Designing a nanobody against a CRISPR-associated protein from Ignavibacteria

This site on a CRISPR-associated protein from Ignavibacteria poses a mixed chemical problem. A helix and the neighbouring strands expose hydrophobic side chains, with charged residues and open backbone groups close by. A binder has to cover the greasy surface without stripping water from polar groups that it cannot pair. Nothing here has been assayed: the structures and all effects on binding are model predictions.

Target sequence: MQKFLINYTNHPSNKWSVEQTEDALQQWTGIIDFAFPVIEPEWNREELETTFNNFLEEVKEMMACEGRELESADFLVMGDFRYTYYTVNRLKEMGLLVFSHAGRRNVVETDNKTISQFKFIRFVEYF

Starting nanobody: QVQLQESGGGLVQAGGSLRLSCAASGNAESFDLMGWYRQAPGKEREFVAAINIDGITYYADSVKGRFTISRDNAKNTVYLQMNSLKPEDTAVYYCASVNYGYWGQGTQVTVSS

Structure prediction before any mutation:
Amino acid sequence: MQKFLINYTNHPSNKWSVEQTEDALQQWTGIIDFAFPVIEPEWNREELETTFNNFLEEVKEMMACEGRELESADFLVMGDFRYTYYTVNRLKEMGLLVFSHAGRRNVVETDNKTISQFKFIRFVEYF
Amino acid sequence: QVQLQESGGGLVQAGGSLRLSCAASGNAESFDLMGWYRQAPGKEREFVAAINIDGITYYADSVKGRFTISRDNAKNTVYLQMNSLKPEDTAVYYCASVNYGYWGQGTQVTVSS
């Protein structure tokens, strides 16, 4: 069964650097974007649970339509701190692999502003 | 809803060239990042090359400098020009819509020494 990456972030895969995309293509044979939701400040556990359950059902439905098992999906998850923590824990409890990315940030100062540049280095599994 | 049809495979001597084509039909949004993977007997499927809608290309290290991916967006067709072929390039080559994980049925490339 070929592995797919579910990109659950606010950074669509068509905006990734060449380095990040090439690195992903060495590991996964598909990259499928799912937009990371806006998490409202007043939301509590129930809203986070509902949001996650809806996301997971959408992923399951998409995988099933293509005759694929959920276990053939790995997840890239980054966004709102509390929802990311909740989501990563739920997915890991299901035995699924969950990643973030690591990079190096360089600061370049100009006359008018400070520019911060991010360089992708690797995908990193949540432990 | 998406169909990918590969062509252009065959038998070629080492040092030779082949050009693979992949005709895609179906939902146009499914064809942003298109590419090629290959699978040799007894090995796992591996990435070869990809190209996005804007023409940005991506290559596995093992094929850089020898293979060139291109696309014709008007025809929804992706091409893989394979030069300086080696026996190690022998595999079934699969066209893929990477964004949605759709794959063709594959075309055999055999490179004899």

Numbering runs sequentially along each chain and follows no antibody scheme. In the starting design, binder Y58 in CDR2 lies against the target helix, while framework K64 forms a salt bridge with target E22. CDR3 runs past target G30 and I31 toward E66 and R68, and the binder's framework residues Y37, F47 and W103 meet the target around L25 to T29. Every substitution below is in the nanobody, and each variant is built on and compared with the current lead, initially the starting design.

1. Y59H changes a CDR2 residue whose backbone hydrogen-bonds to target E22. Affinity is expected to stay about the same, so the current lead is kept. H59 only grazes E22, and binder K64 loses its salt bridge to that glutamate. These polar contacts may contribute little net energy, as is common where water competes for them.

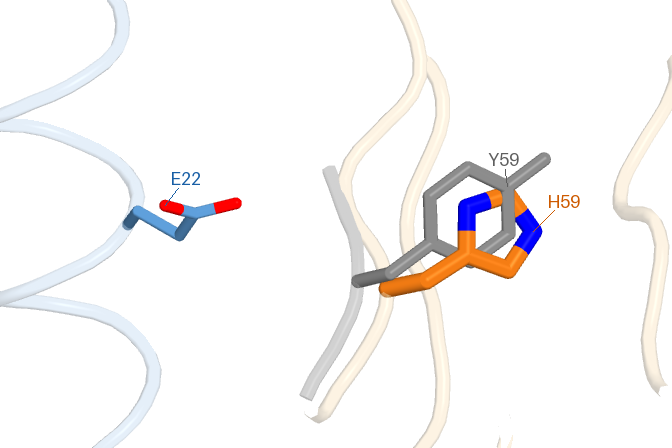
Y59H beside target E22, with the old side chain in gray, the new one in orange and the target in blue. Only one of the repeated predictions is pictured each time, with dashes for its possible hydrogen bonds; some don't hold up in repeat predictions, and the text doesn't count them.

2. D32E, L33Y, I56L and N99G span the three CDRs. The old residues make only light contact: D32 with target N14, L33 with target T21 and L25, I56 with target V18, and N99 with target I31 and I32. The combination is expected to reduce affinity and is dropped. Y33 hydrogen-bonds to the target S13 backbone and rests on T21, L56 meets target V18, and G99 makes a backbone hydrogen bond with target T29. However, binder V98 loses its hold on target G30 and I31, and binder Y102 no longer lies against target E66. Those losses may outweigh the gains, though no single substitution can be blamed.

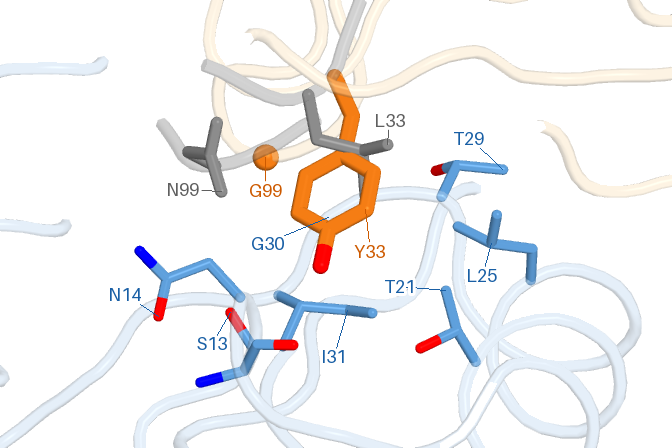
N99G and L33Y with target residues including S13, T21, T29 and I31.

3. Y102W replaces a CDR3 tyrosine that lies against target E66 and hydrogen-bonds to it. No real change in affinity is expected, and tyrosine stays. Tryptophan keeps the packing without the hydrogen bond, suggesting that the bond is worth little or that the larger ring compensates.

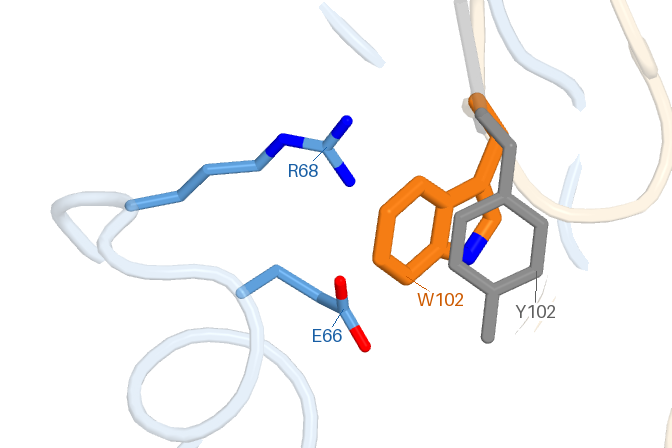
Y102W near target E66 and R68.

4. Y58G, Y59P, N99S and Y100H alter CDR2 and CDR3 together. Y58 covers target V18, T21, E22 and L25, and the Y59 backbone bonds to target E22. N99 brushes target I31 and I32, as Y100 does target R68. This variant is expected to reduce affinity sharply and is discarded. It cannot be placed reliably on the target, so there are no new contacts to read. Glycine removes a broad packing surface and proline restricts the backbone, both plausible costs, but the four effects cannot be separated.

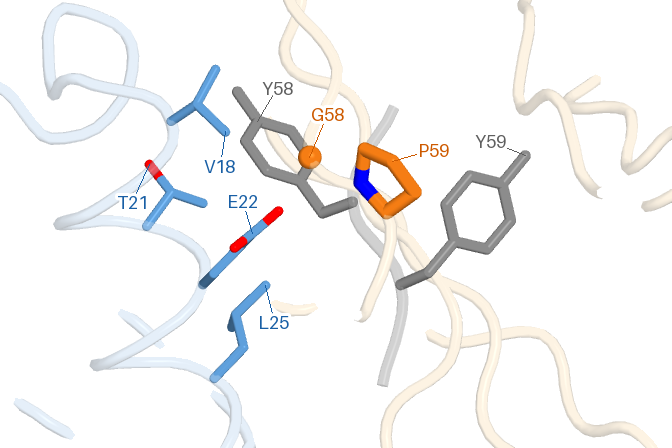
Y58G and Y59P with target V18, T21, E22 and L25.

5. Y100F removes the hydroxyl from a CDR3 residue that only skims target R68. Predicted affinity is essentially unchanged, and the starting design remains the current lead. F100 hydrogen-bonds to R68 through its backbone, which needs no particular side chain, so the hydroxyl appears dispensable.

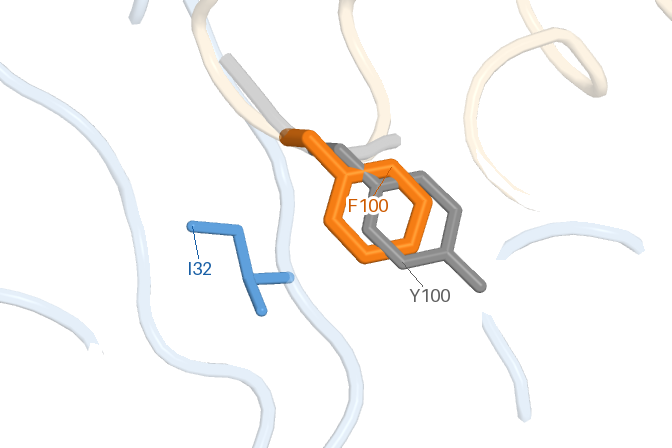
Y100F alongside target I32.

6. I53V, T57E and Y59F in CDR2 come with V98I in CDR3. I53 has no persistent target contact, T57 grazes target E22, and Y59 bonds to it through the backbone. V98 sits against target L25, G30 and I31 and shares a backbone hydrogen bond with I31. Together they are expected to enhance affinity, and all four enter the current lead. V53 still has no steady partner, E57 lightly touches target V18 and E22, and F59 keeps the backbone bond. I98 retains only the packing against target L25. Binder Y58 loses its contact with that leucine, and binder G101 and Y102 lose their hydrogen bonds to target R68 and E66. The contacts do not explain the gain, and no one substitution can take the credit.

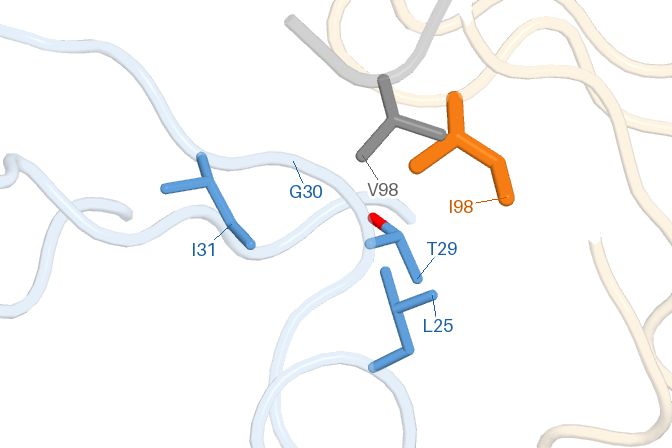
V98I among target L25, T29, G30 and I31.

7. G101L adds a side chain at a CDR3 position that now has no steady target contact. It is expected to enhance affinity and is carried forward. L101 nestles against target F4, G30, I32 and R68, and binder I98 gains the backbone hydrogen bond with target I31. Leucine probably buries a hydrophobic patch that glycine leaves open, and may also steady the loop against the target strand.

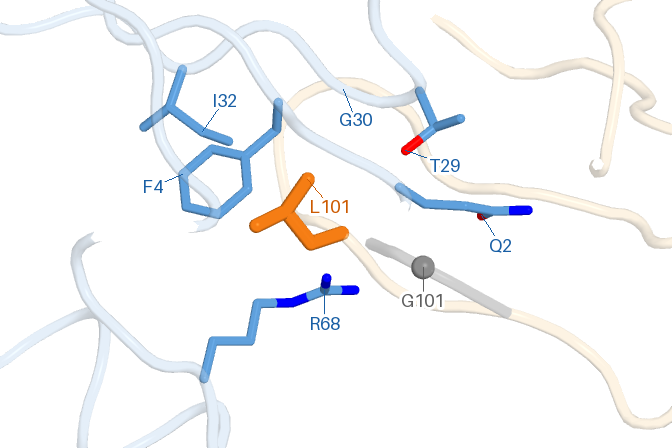
G101L with target residues including F4, G30, I32 and R68.

8. D32E lengthens an acidic CDR1 residue that just reaches target N14. Affinity is expected to hold level, so D32 stays. Glutamate makes the same marginal contact, and binder N99 loses a hydrogen bond that it makes to the target I31 backbone in the current lead. The extra methylene seems to find nothing useful.

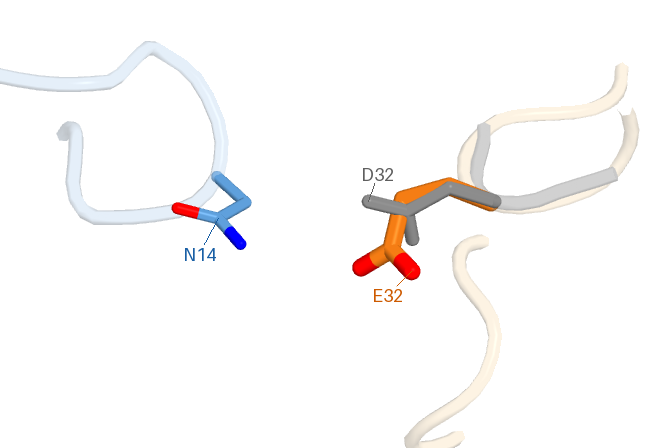
D32E next to target N14.

9. Y58T puts a small, branched residue in place of the CDR2 ring covering target V18, T21 and E22. The expected result is a large reduction in affinity, and tyrosine is retained. Threonine touches the same target residues, so the list of partners does not account for the loss. A likely explanation is that it covers much less of the helix than an aromatic ring does.

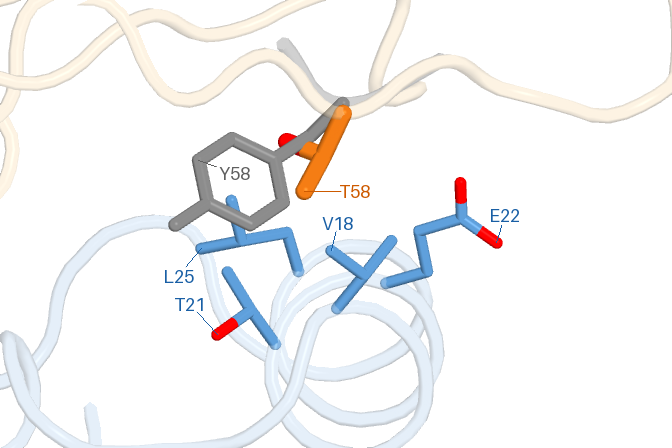
Y58T against target V18, T21, E22 and L25.

10. D32R reverses the charge of the CDR1 residue that grazes target N14. This is expected to leave affinity much as it is, and the current lead stands. Arginine also only brushes N14, and binder N99 again loses its bond to target I31. Tolerance of either charge suggests that position 32 lies at the wet edge of the interface.

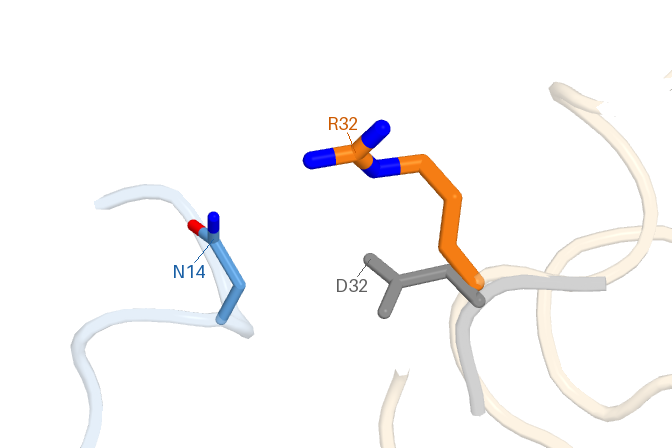
D32R next to target N14.

11. I98L moves the branch point of a CDR3 residue that rests on target L25 and G30 and pairs with the I31 backbone. Expected affinity hardly moves, so isoleucine stays. Leucine keeps the L25 contact and the backbone bond but lets go of G30. Binder Y37 gains a hydrogen bond to the target L25 backbone, while binder N99 loses its bond to target I31. Either aliphatic shape appears to suit this spot.

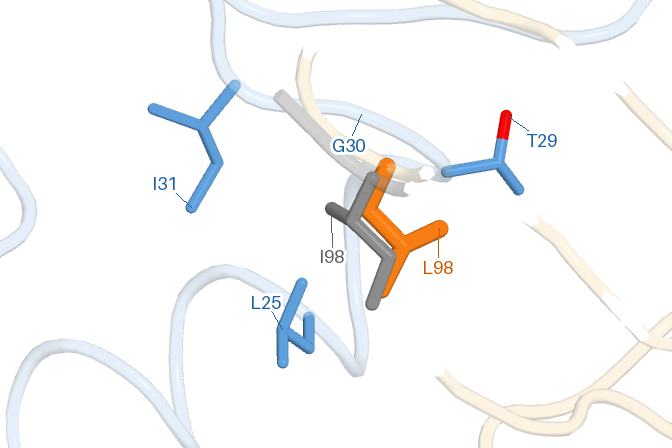
I98L among target L25, T29, G30 and I31.

12. Y58R exchanges the ring over target V18, T21 and E22 for a flexible, positive side chain. It is expected to reduce affinity greatly and is not kept. No dependable bound arrangement emerges. Although arginine could in principle pair with E22, this result and Y58T together suggest that the helix favors a broad, mostly nonpolar face.

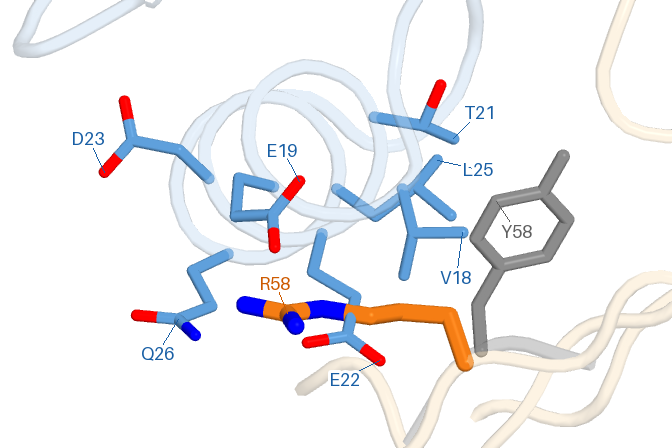
Y58R laid onto the earlier design's pose, with target residues including V18, T21, E22 and L25.

13. Y100G strips the side chain from a CDR3 residue now in faint contact with target I32 and E66. Enhanced affinity is expected, and this variant becomes the current lead. G100 only skims E66. Binder Y37 gains the bond to the target L25 backbone and binder N99 loses its bond to target I31, but that same exchange brings no benefit with I98L. The contacts therefore leave the gain unexplained. Perhaps glycine lets the loop turn with less strain between I98 and L101.

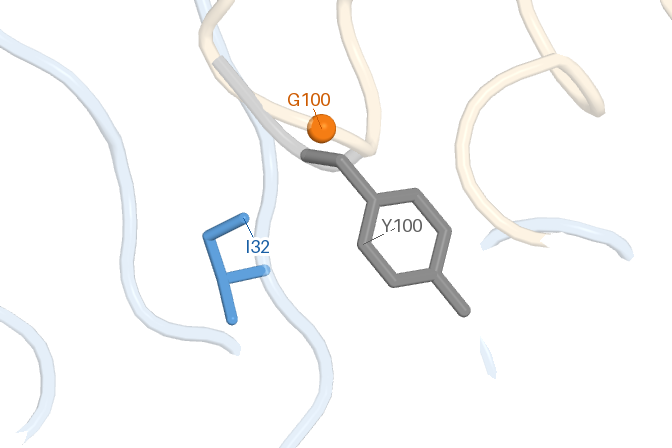
Y100G alongside target I32.

14. F59Y, N99Y, G100Y and L101G restore three starting residues and add a new tyrosine. Beforehand, the F59 backbone bonds to target E22, N99 grazes target I31 and I32, G100 grazes target E66, and L101 covers target F4, G30 and I32. The set is expected to reduce affinity steeply and is dropped. Y59 keeps the backbone bond, Y99 lies against target S13, N14 and I31, and binder L33 meets target L25. Y100 finds no steady partner, and G101 offers only a backbone bond to target R68. Undoing two individually favorable substitutions, at 100 and 101, probably contributes, though the shares are unknown.

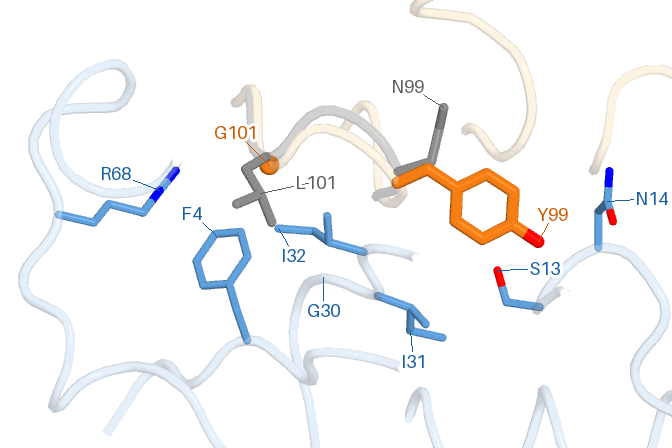
L101G and N99Y with target residues including F4, S13, N14, I32 and R68.

15. L33K, A50L, F59L and I98M mostly change residues around target L25. Binder L33 and A50 touch it lightly, while I98 rests on target L25 and G30 and bonds to the I31 backbone. F59 has its backbone bond to target E22. A severe reduction in affinity is expected, leaving the current lead in place. The modelled complex is too uncertain to interpret. Added charge and bulk near a hydrophobic side chain could be responsible, but no substitution is tested alone.

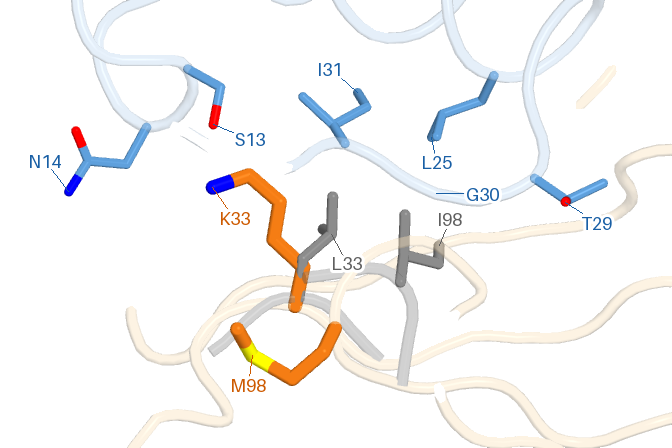
I98M and L33K laid onto the earlier design's pose, with target residues including N14, L25, G30 and I31.

16. F59Y, N99D, L101Y and Y102F fall mainly in CDR3. F59 bonds through its backbone to target E22, N99 brushes target I31 and I32, L101 covers target F4, G30 and I32, and Y102 skims target E66. These are expected to reduce affinity substantially, and none is kept. Y59 and D99 preserve the old contacts, while F102 has no steady one. Y101 still meets target F4 but trades G30 and I32 for E66 and R68, hydrogen-bonding to the arginine. Binder Y37 and I98 lose their bonds to the backbones of target L25 and I31. The loop may be drawn off the strand, although the cause cannot be assigned to one residue.

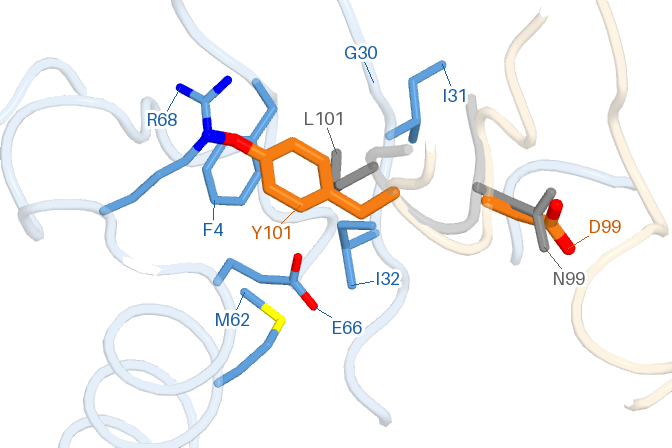
L101Y and N99D with target residues including F4, I31, I32, E66 and R68.

17. N99Y alone enlarges the CDR3 residue that lightly touches target I31 and I32. It is expected to reduce affinity, so asparagine stays. Y99 lies against target S13, N14 and I31 and hydrogen-bonds to the S13 backbone, while binder L33 and Y58 both gain contact with target L25. The richer contacts do not explain the loss, which might reflect loop strain or the cost of burying polar groups. The drop is smaller than in variant 14, implying that the other substitutions there also matter.

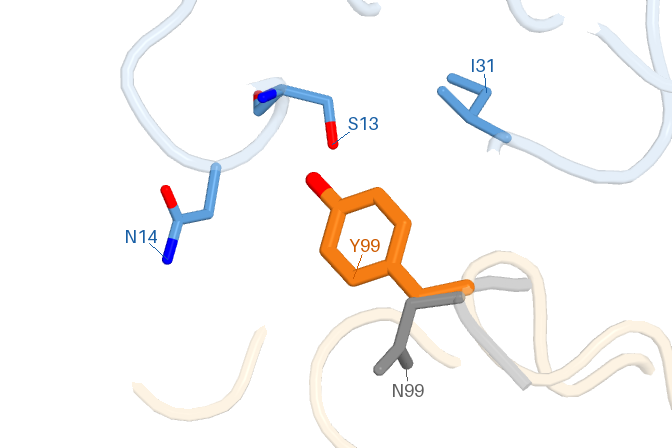
N99Y with target S13, N14 and I31.

18. L101F places an aromatic ring where leucine covers target F4, G30 and I32. Reduced affinity is expected, and leucine is retained. F101 keeps F4 and I32 but reaches target E66 instead of G30, and binder Y37 loses its bond to the target L25 backbone. Like tyrosine in variant 16, the ring extends toward the charged rim, suggesting that a compact, branched side chain fits this patch better.

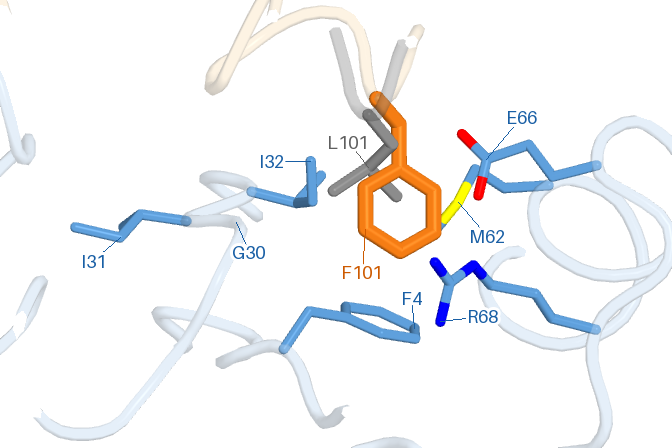
L101F with target residues including F4, G30, I32 and E66.

The best design overall is variant 13, which carries I53V, T57E, Y59F, V98I, Y100G and G101L. Together these are expected to enhance affinity greatly over the starting nanobody, and the interface is modelled with confidence.

Final nanobody: QVQLQESGGGLVQAGGSLRLSCAASGNAESFDLMGWYRQAPGKEREFVAAINVDGIEYFADSVKGRFTISRDNAKNTVYLQMNSLKPEDTAVYYCASINGLYWGQGTQVTVSS

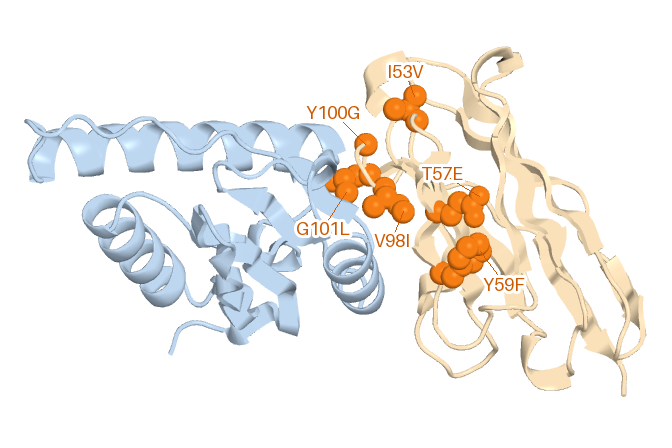
The whole final complex, with the target in pale blue, the binder in pale orange and side chains that differ from the start as orange spheres.

The predictions favor a binder that covers both the target helix and the hydrophobic strand surface beside it. On the helix, that means tyrosine at binder position 58, over target V18, T21 and E22. Along the strands, it means isoleucine or leucine at 98, touching target L25 and pairing with the I31 backbone, and leucine at 101, over target F4, G30 and I32. Glycine at 100 is preferred to tyrosine between them. Framework Y37, F47 and W103 support the interface around target L25 to T29, although they are never varied, and binder K64 and the backbone at 59 engage target E22.

Binder position 32 tolerates either charge, and the single substitutions at 59 and 102 make little predicted difference. The predictions argue against a small or positive residue at 58, tyrosine at 99, and glycine or an aromatic ring at 101. More tentatively, they also disfavor adding charge and bulk around target L25. Extra contacts alone are a poor guide here, and the favored side chains are those whose shape suits the nonpolar surface beneath them.